Shaping a two-helix minibinder for a Streptomyces metalloprotease

The target is a metalloprotease from Streptomyces, or possibly one domain of it.

Target sequence: MRIEIRRTGGFTGIERRAEVDTSGRPDAGDWHTLTEQAVATAPGTPPAGVPDGFRYQITVEDQGRSRTVYCADPRLTDEQRELITRVLKEGA

Starting design: MSLLEILKKLLKYINEILPSMPYQIDTHIETGEIKELKILIKKYKIVKKIRKILVKIIEEEEKIEKQQ

The two are predicted to dock like this:
């Protein structure tokens, strides 16, 4: 499974992109569970957000299927926030 | 547009953005983006000071308009 995060907006205006490939990882099951929880409530279209707030595009590729969902500050679920921060911290 | 109307519009904008700044600070802490974190903390302090002064200026301008 491949997870890509694209962060836009914010007061610095710096866009950031990172991705994680969970294939063959010992923690792949944990990643899969967190990812499904995070994307389950996220819309397929960008939300309005707040002025100068962070906006996120989450792209998940798994077994030949691709899903793209969106979320934005300040209305992240705990699972969305955790997925986003783990990918941005650990990803490439 | 009057000075008071301009000041109130700016206050409305600040009240919309100010709640999002702690979320961005928390994000930079969690991701280890320390350079961005330092910049944002400085901006947050500045925006809070601007809001405080702006509220006071609006109060003074409202007093002046009531005298007309």
């Amino acid at each position: 499974m491949r997870i890509e995060i694209r962060r836009t907006g914010g007061f610095t205006g710096i866009e950031r992109r990172a991705e994680v490939d969970t294939s063959g990882r010992p923690d792949a099951g944990d990643w899969h569970t967190l990812t499904e929880q995070a994307v389950a409530t996220a819309p397929g279209t960008p939300p309005a957000g707040v002025p100068d707030g962070f906006r996120y595009q989450i792209t998940v590729e798994d077994q030949g299927r691709s899903r793209t969902v969106y979320c934005a500050d300040p209305r992240l679920t705990d699972e969305q926030r955790e997925l986003i921060t783990r990918v941005l911290k650990e990803g490439a | 547009m009057s000075l008071l109307e301009i000041l109130k519009k700016l206050l409305k904008y600040i009240n919309e953005i100010l709640p999002s700044m702690p979320y961005q600070i928390d994000t930079h802490i969690e991701t280890g983006e320390i350079k961005e974190l330092k910049i944002l903390i400085k901006k947050y302090k500045i925006v809070k000071k601007i809001r405080k002064i702006l509220v006071k200026i609006i109060e003074e301008e409202e007093k002046i308009e009531k005298q007309q």

The starting design is a 68-residue minibinder, two helices joined by a loop, and it has no reliable predicted placement on the target. All structures here are modelled, and every effect on binding is a prediction rather than a measurement. Each trial makes a few swaps in the binder and compares the result with the parent, the best design so far.

Trial 1. D26N+I39S+K43M removes an acid from the binder's first helix, and a branched hydrocarbon and a positive charge from its second. With the parent unplaced, the old residues have no known partners. The swaps keep predicted affinity at about the baseline. The variant has no dependable pose either, so the starting design stays the parent.

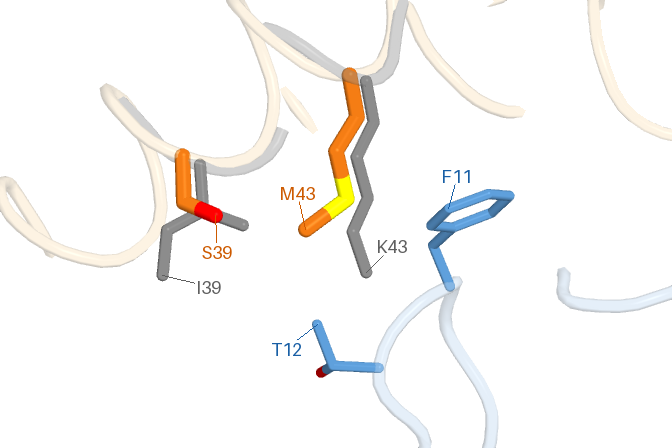
K43M and I39S near target F11 and T12, with old side chains in gray, new ones in orange and target residues in blue. Dashes in these pictures mark polar contacts in a single prediction; some don't hold up in repeat predictions, and the text doesn't count them.

Trial 2. D26Q+H28E+L40V neutralizes one acid in the first helix, adds another in place of a histidine ring, and shortens a leucine in the second helix. Swapped into the parent, the set impairs predicted binding. No trustworthy interface emerges to show which change is responsible.

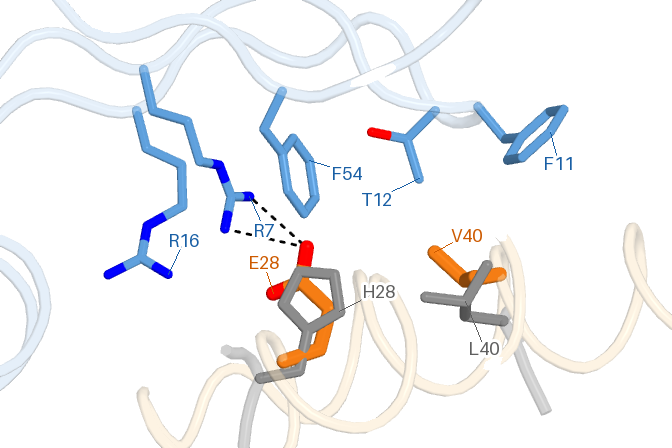
H28E and L40V with target R7, T12 and F54.

Trial 3. T31V+E33L+K43I puts hydrocarbon side chains at the end of the first helix, in the loop and on the second helix. This variant is predicted to bind less tightly than the parent. Losing two charges and a hydroxyl could remove polar interactions, but without a settled pose that is only a guess.

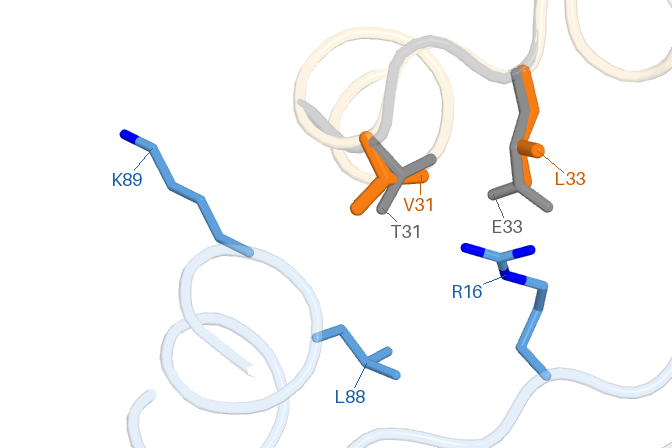
T31V and E33L near target R16, L88 and K89, with the old binder laid onto the new pose.

Trial 4. K8Q+D26K takes a positive charge off the early part of the first helix and reverses a negative one farther along. Relative to the parent, the modelled association hardly changes. The binder remains unplaced and, as in trial 1, tolerates a set that removes the acid at 26.

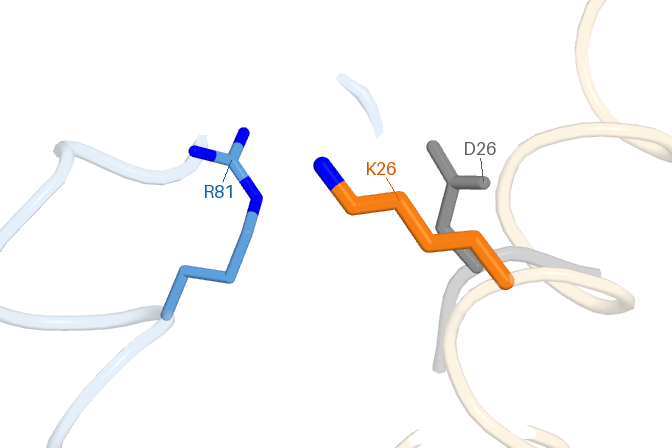
D26K beside target R81.

Trial 5. Y23F+Q24D+E36D strips a tyrosine hydroxyl, turns the neighboring amide into a shorter acid, and trims a glutamate in the second helix. For predicted binding, the combination is detrimental. These fairly modest changes leave the placement uncertain, and no contact explains the loss.

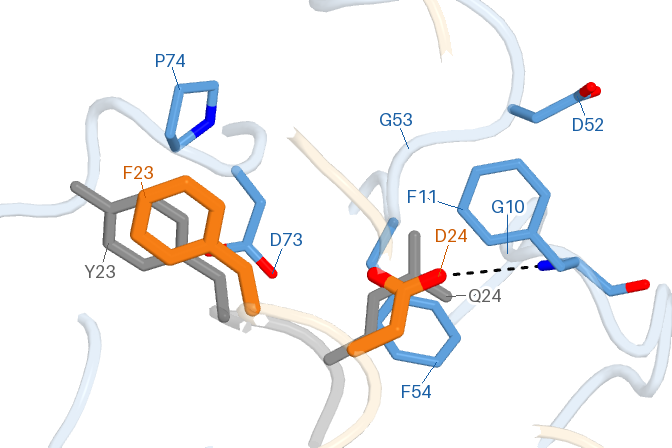
Q24D and Y23F with target F11, D52, F54 and P74.

Trial 6. Q24L+D26H replaces a first-helix amide with a hydrocarbon and a nearby acid with a histidine. The pair is predicted to underperform the parent. Leucine cannot make glutamine's side-chain hydrogen bonds, which may matter, though the two swaps cannot be separated here.

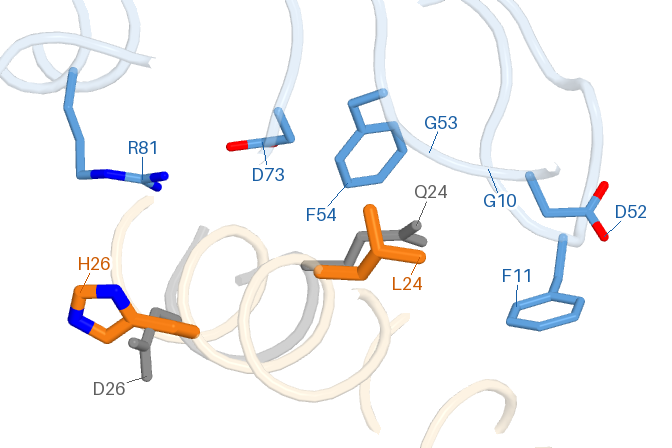
Q24L and D26H with target D52, F54 and R81.

Trial 7. Y13S+Y23M+H28R removes three aromatic rings from the first helix, leaving a small hydroxyl, a flexible sulfur-containing chain and a positive charge. Against the parent, this lowers predicted affinity. Flat packing surface is lost, but no reliable pose ties the result to any one ring.

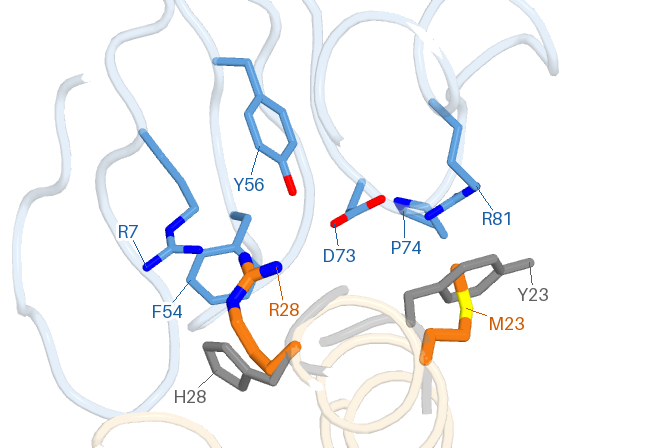
H28R and Y23M with target R7, F54 and P74.

Trial 8. I17Y+Q24F+L40W installs three large aromatics, two on the first helix and one on the second. In the model, the change impairs binding. The binder still finds no definite site, so extra ring surface at these positions is evidently not enough to anchor it.

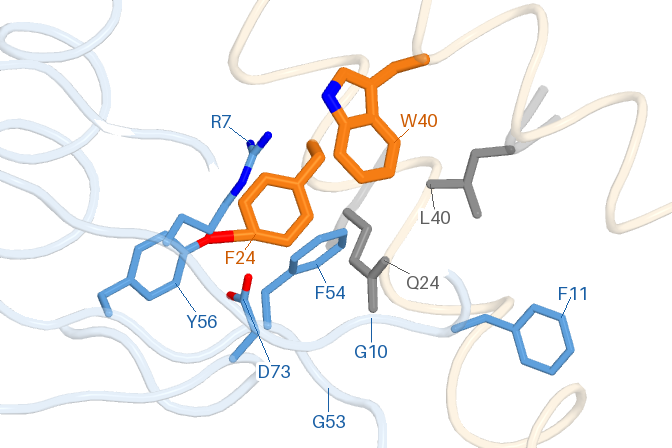
Q24F and L40W with target R7, F11 and F54.

Trial 9. E16I+M21K+Y23A trades an acid for a hydrocarbon, a methionine for a positive charge, and a ring for a methyl group, all in the first helix. The variant is expected to bind about as tightly as the parent. A tie between two unplaced designs says little about these positions.

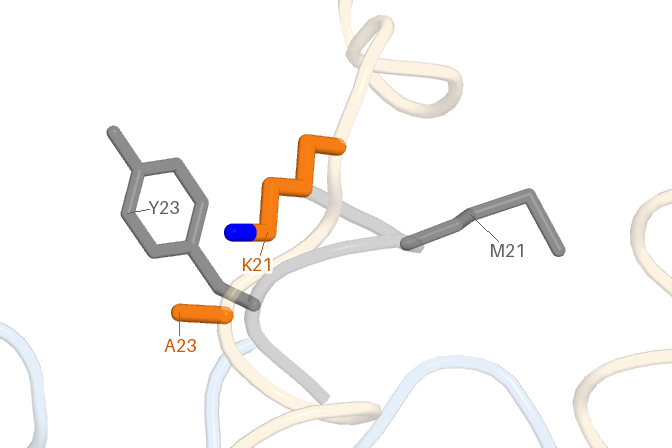
M21K and Y23A, with the old binder laid onto the new pose and no target residue close enough to draw.

Trial 10. E30Q+E33A removes two negative charges, one near the end of the first helix and one in the loop. Relative to the parent, it weakens the predicted association. This is the second set to lose ground while replacing binder E33, although neither supplies contacts to explain why.

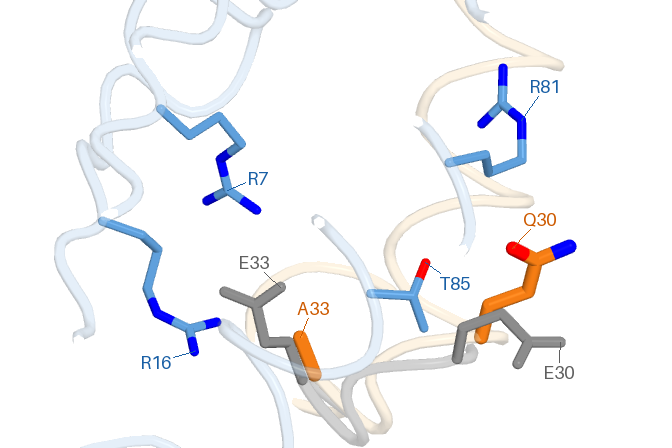
E30Q and E33A with target R7, R16 and R81.

Trial 11. Q24D+E33K+L40I adds an acid to the first helix, reverses the loop charge, and moves the branch point of a second-helix side chain. The computed effect on binding is unfavorable. The pose stays unresolved, and all three positions have appeared in earlier losing sets, so none can be singled out.

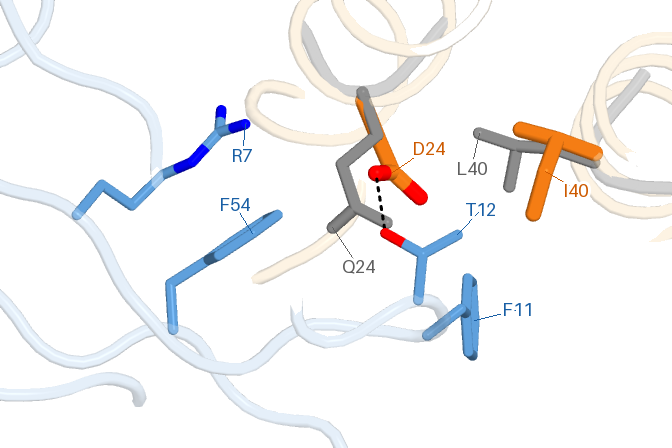
Q24D and L40I near target F11, T12 and F54, with the old binder laid onto the new pose.

Trial 12. M21I+Q24N+E33D exchanges a methionine for a branched residue and shortens both the amide at 24 and the loop acid by one carbon. It is predicted to fall behind the parent. The polar groups are preserved, so their reach might matter, but the isoleucine could equally be responsible.

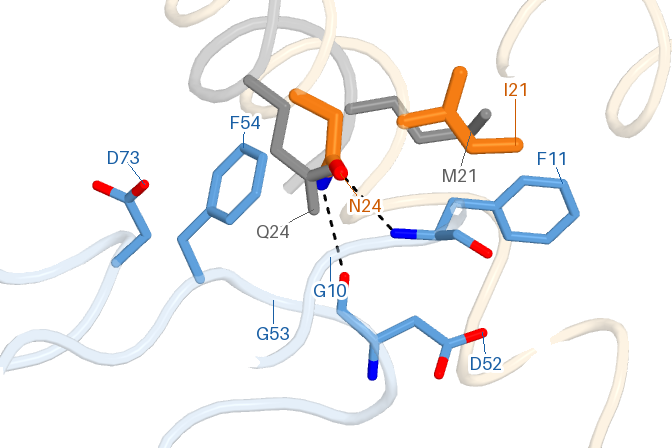
Q24N and M21I with target F11, D52 and F54.

Trial 13. Y23M+Q24G+T27L removes a ring, deletes the side chain at 24, and places a larger hydrocarbon one helical turn along. Predicted affinity stays near the parent's, still without a firm placement. Losing binder Q24 therefore does not always bring a net cost, though the other swaps may be compensating.

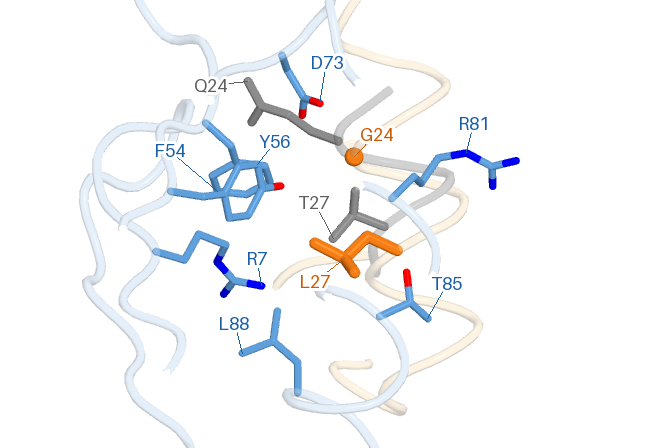
T27L and Q24G with target F54, Y56 and L88.

Trial 14. M21Q+E30Q+E33T puts neutral polar residues in place of a methionine and the two acids changed in trial 10. Swapped into the parent, the set worsens modelled binding and gives no reliable pose. All five sets that replace binder E33 have now fared worse, a suggestive pattern even though none changes it alone.

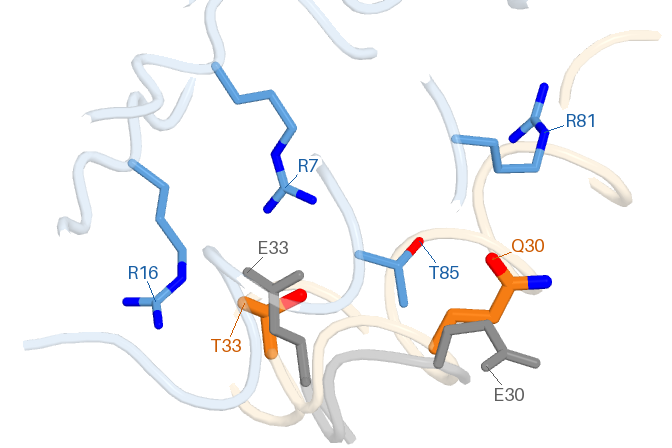
E30Q and E33T with target R7, R16 and T85.

Trial 15. Y23R+H28Y replaces one first-helix ring with a long positive side chain and enlarges another to a phenol. Neither old residue has an assignable partner. The variant is predicted to bind far more tightly and becomes the parent. For the first time, the binder settles into a well-defined pose. Its Y28 lies against target T12 and F54 and hydrogen bonds to T12, while its R23 only grazes target P74. The contacts point to the tyrosine as the likelier cause: it offers both a broad ring and a far-reaching hydroxyl, a pairing that histidine, glutamate and arginine lack. The two swaps arrive together, however, so that remains an inference.

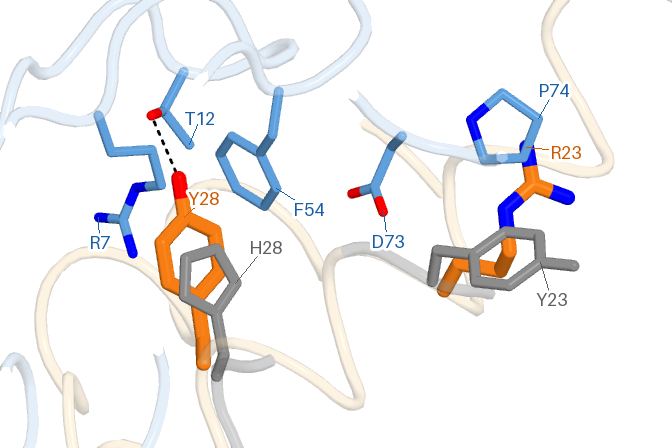
H28Y and Y23R with target T12, F54 and P74.

Trial 16. S20D+T27V+E30D changes three first-helix residues. In the parent, S20 rests on target F11, T27 rests on target F54, and E30 just brushes target T85 and K89. The set strengthens the predicted association and is carried forward. D20 now meets target V50, V27 stays on target F54, and D30 keeps the same faint contacts. Elsewhere, binder Y13 and I17 gain packing against target P51, and binder R23 sits more fully on target P74. Valine plausibly suits a phenyl ring better than threonine does, but the gain may come from the helix settling as a whole.

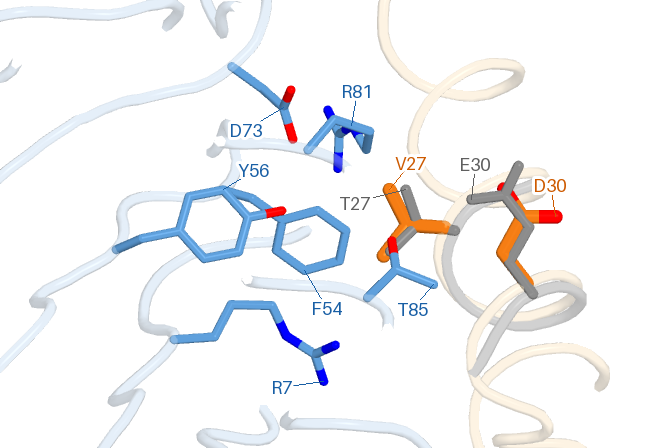
T27V and E30D with target F54, R81 and T85.

Trial 17. R23L+V27T replaces the arginine lying against target D73 and P74 and restores threonine where valine meets target F54. For predicted binding, the pair is roughly neutral, and the parent stays. L23 makes no lasting contact, while T27 still sits on target F54. Binder Y13, E16 and I17 lose their packing on target P51, and binder D20 picks up target F11. Neither R23 nor V27 seems essential, which adds to the case for Y28 in trial 15.

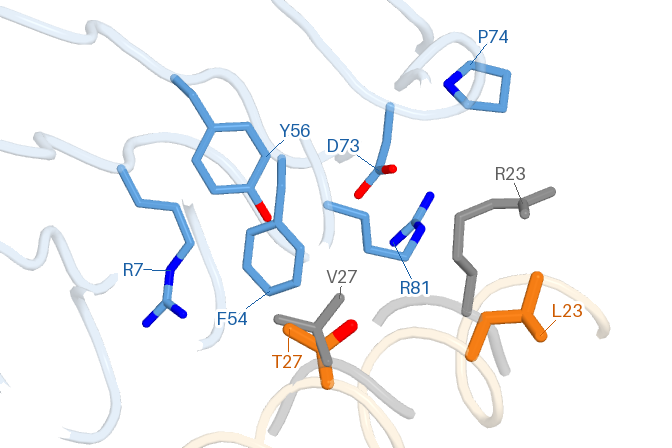
V27T and R23L with target F54, D73 and P74.

Trial 18. Q24L+Y28H changes two residues a helical turn apart. Q24 lies against target G10 and F54 and hydrogen bonds to the backbone of target F11 and D52. Y28 contacts target R7, T12 and F54 and hydrogen bonds to T12. The swaps sharply lower predicted affinity and are dropped. The variant loses its defined pose altogether. Leucine has no polar group to offer the target's backbone, and histidine is shorter than tyrosine, so two anchors probably go at once. Their separate shares are unknown.

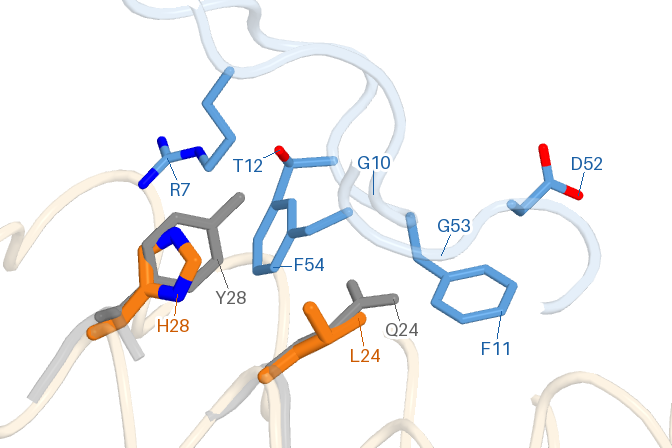
Q24L and Y28H with target F11, T12, D52 and F54, with the variant laid onto the earlier design's pose.

Trial 19. K8Q+I17V+E61Q neutralizes one charge on each helix, neither in steady contact with the target, and trims the isoleucine that rests on target F11 and P51. The change boosts predicted binding and is kept. V17 retains both partners, the glutamines remain off the interface, and binder Y13 gains a contact with target F11. The smaller valine may make room for that tyrosine, though the glutamines could contribute in ways the contacts do not show.

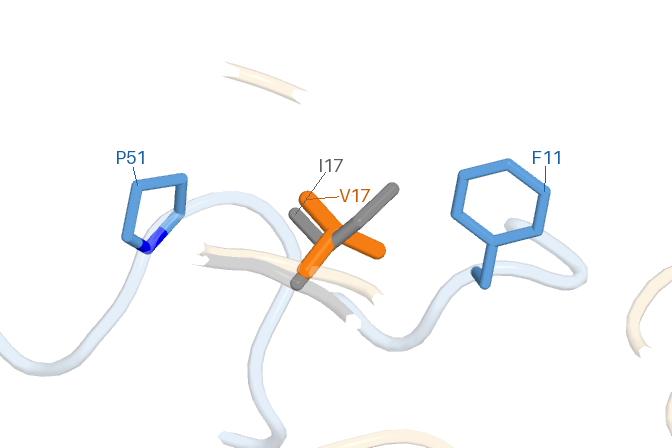
I17V with target F11 and P51.

The trial 19 design is the best overall, with a confidently modelled interface and far better predicted binding than the start. It carries K8Q+I17V+S20D+Y23R+T27V+H28Y+E30D+E61Q.

Final design: MSLLEILQKLLKYINEVLPDMPRQIDVYIDTGEIKELKILIKKYKIVKKIRKILVKIIEEQEKIEKQQ

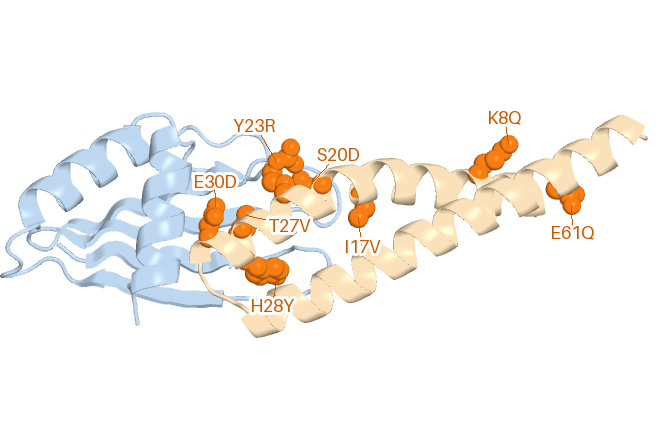
The whole final complex, with the target in pale blue, the binder in pale orange, and side chains that differ from the start as orange spheres.

The predictions favor a binder that combines packing with well-placed hydrogen bonds around target F11, T12 and F54. The strongest evidence is for tyrosine at binder position 28, covering target T12 and F54, alongside glutamine at 24, whose amide reaches the backbone of target F11 and D52.

Around that center, the models favor nonpolar surface against target F11 and P51. Binder Y13 and V17 meet both, with Y13 also hydrogen bonding to target D52, while binder M21, K43 and V47 help enclose F11. Binder I39 and L40 cover target T12. In the binder's loop, the predictions favor glutamate at 33, which forms salt bridges with target R7 and R16.

There appears to be more freedom at binder position 27, where valine or threonine can sit on target F54, and at 23, where arginine makes contacts but also brings a like charge close to target R81. The predictions argue against giving up binder Q24 and Y28 together and, more tentatively, against neutralizing, reversing or shortening E33, replacing L40, or loading 17, 24 and 40 with large aromatics.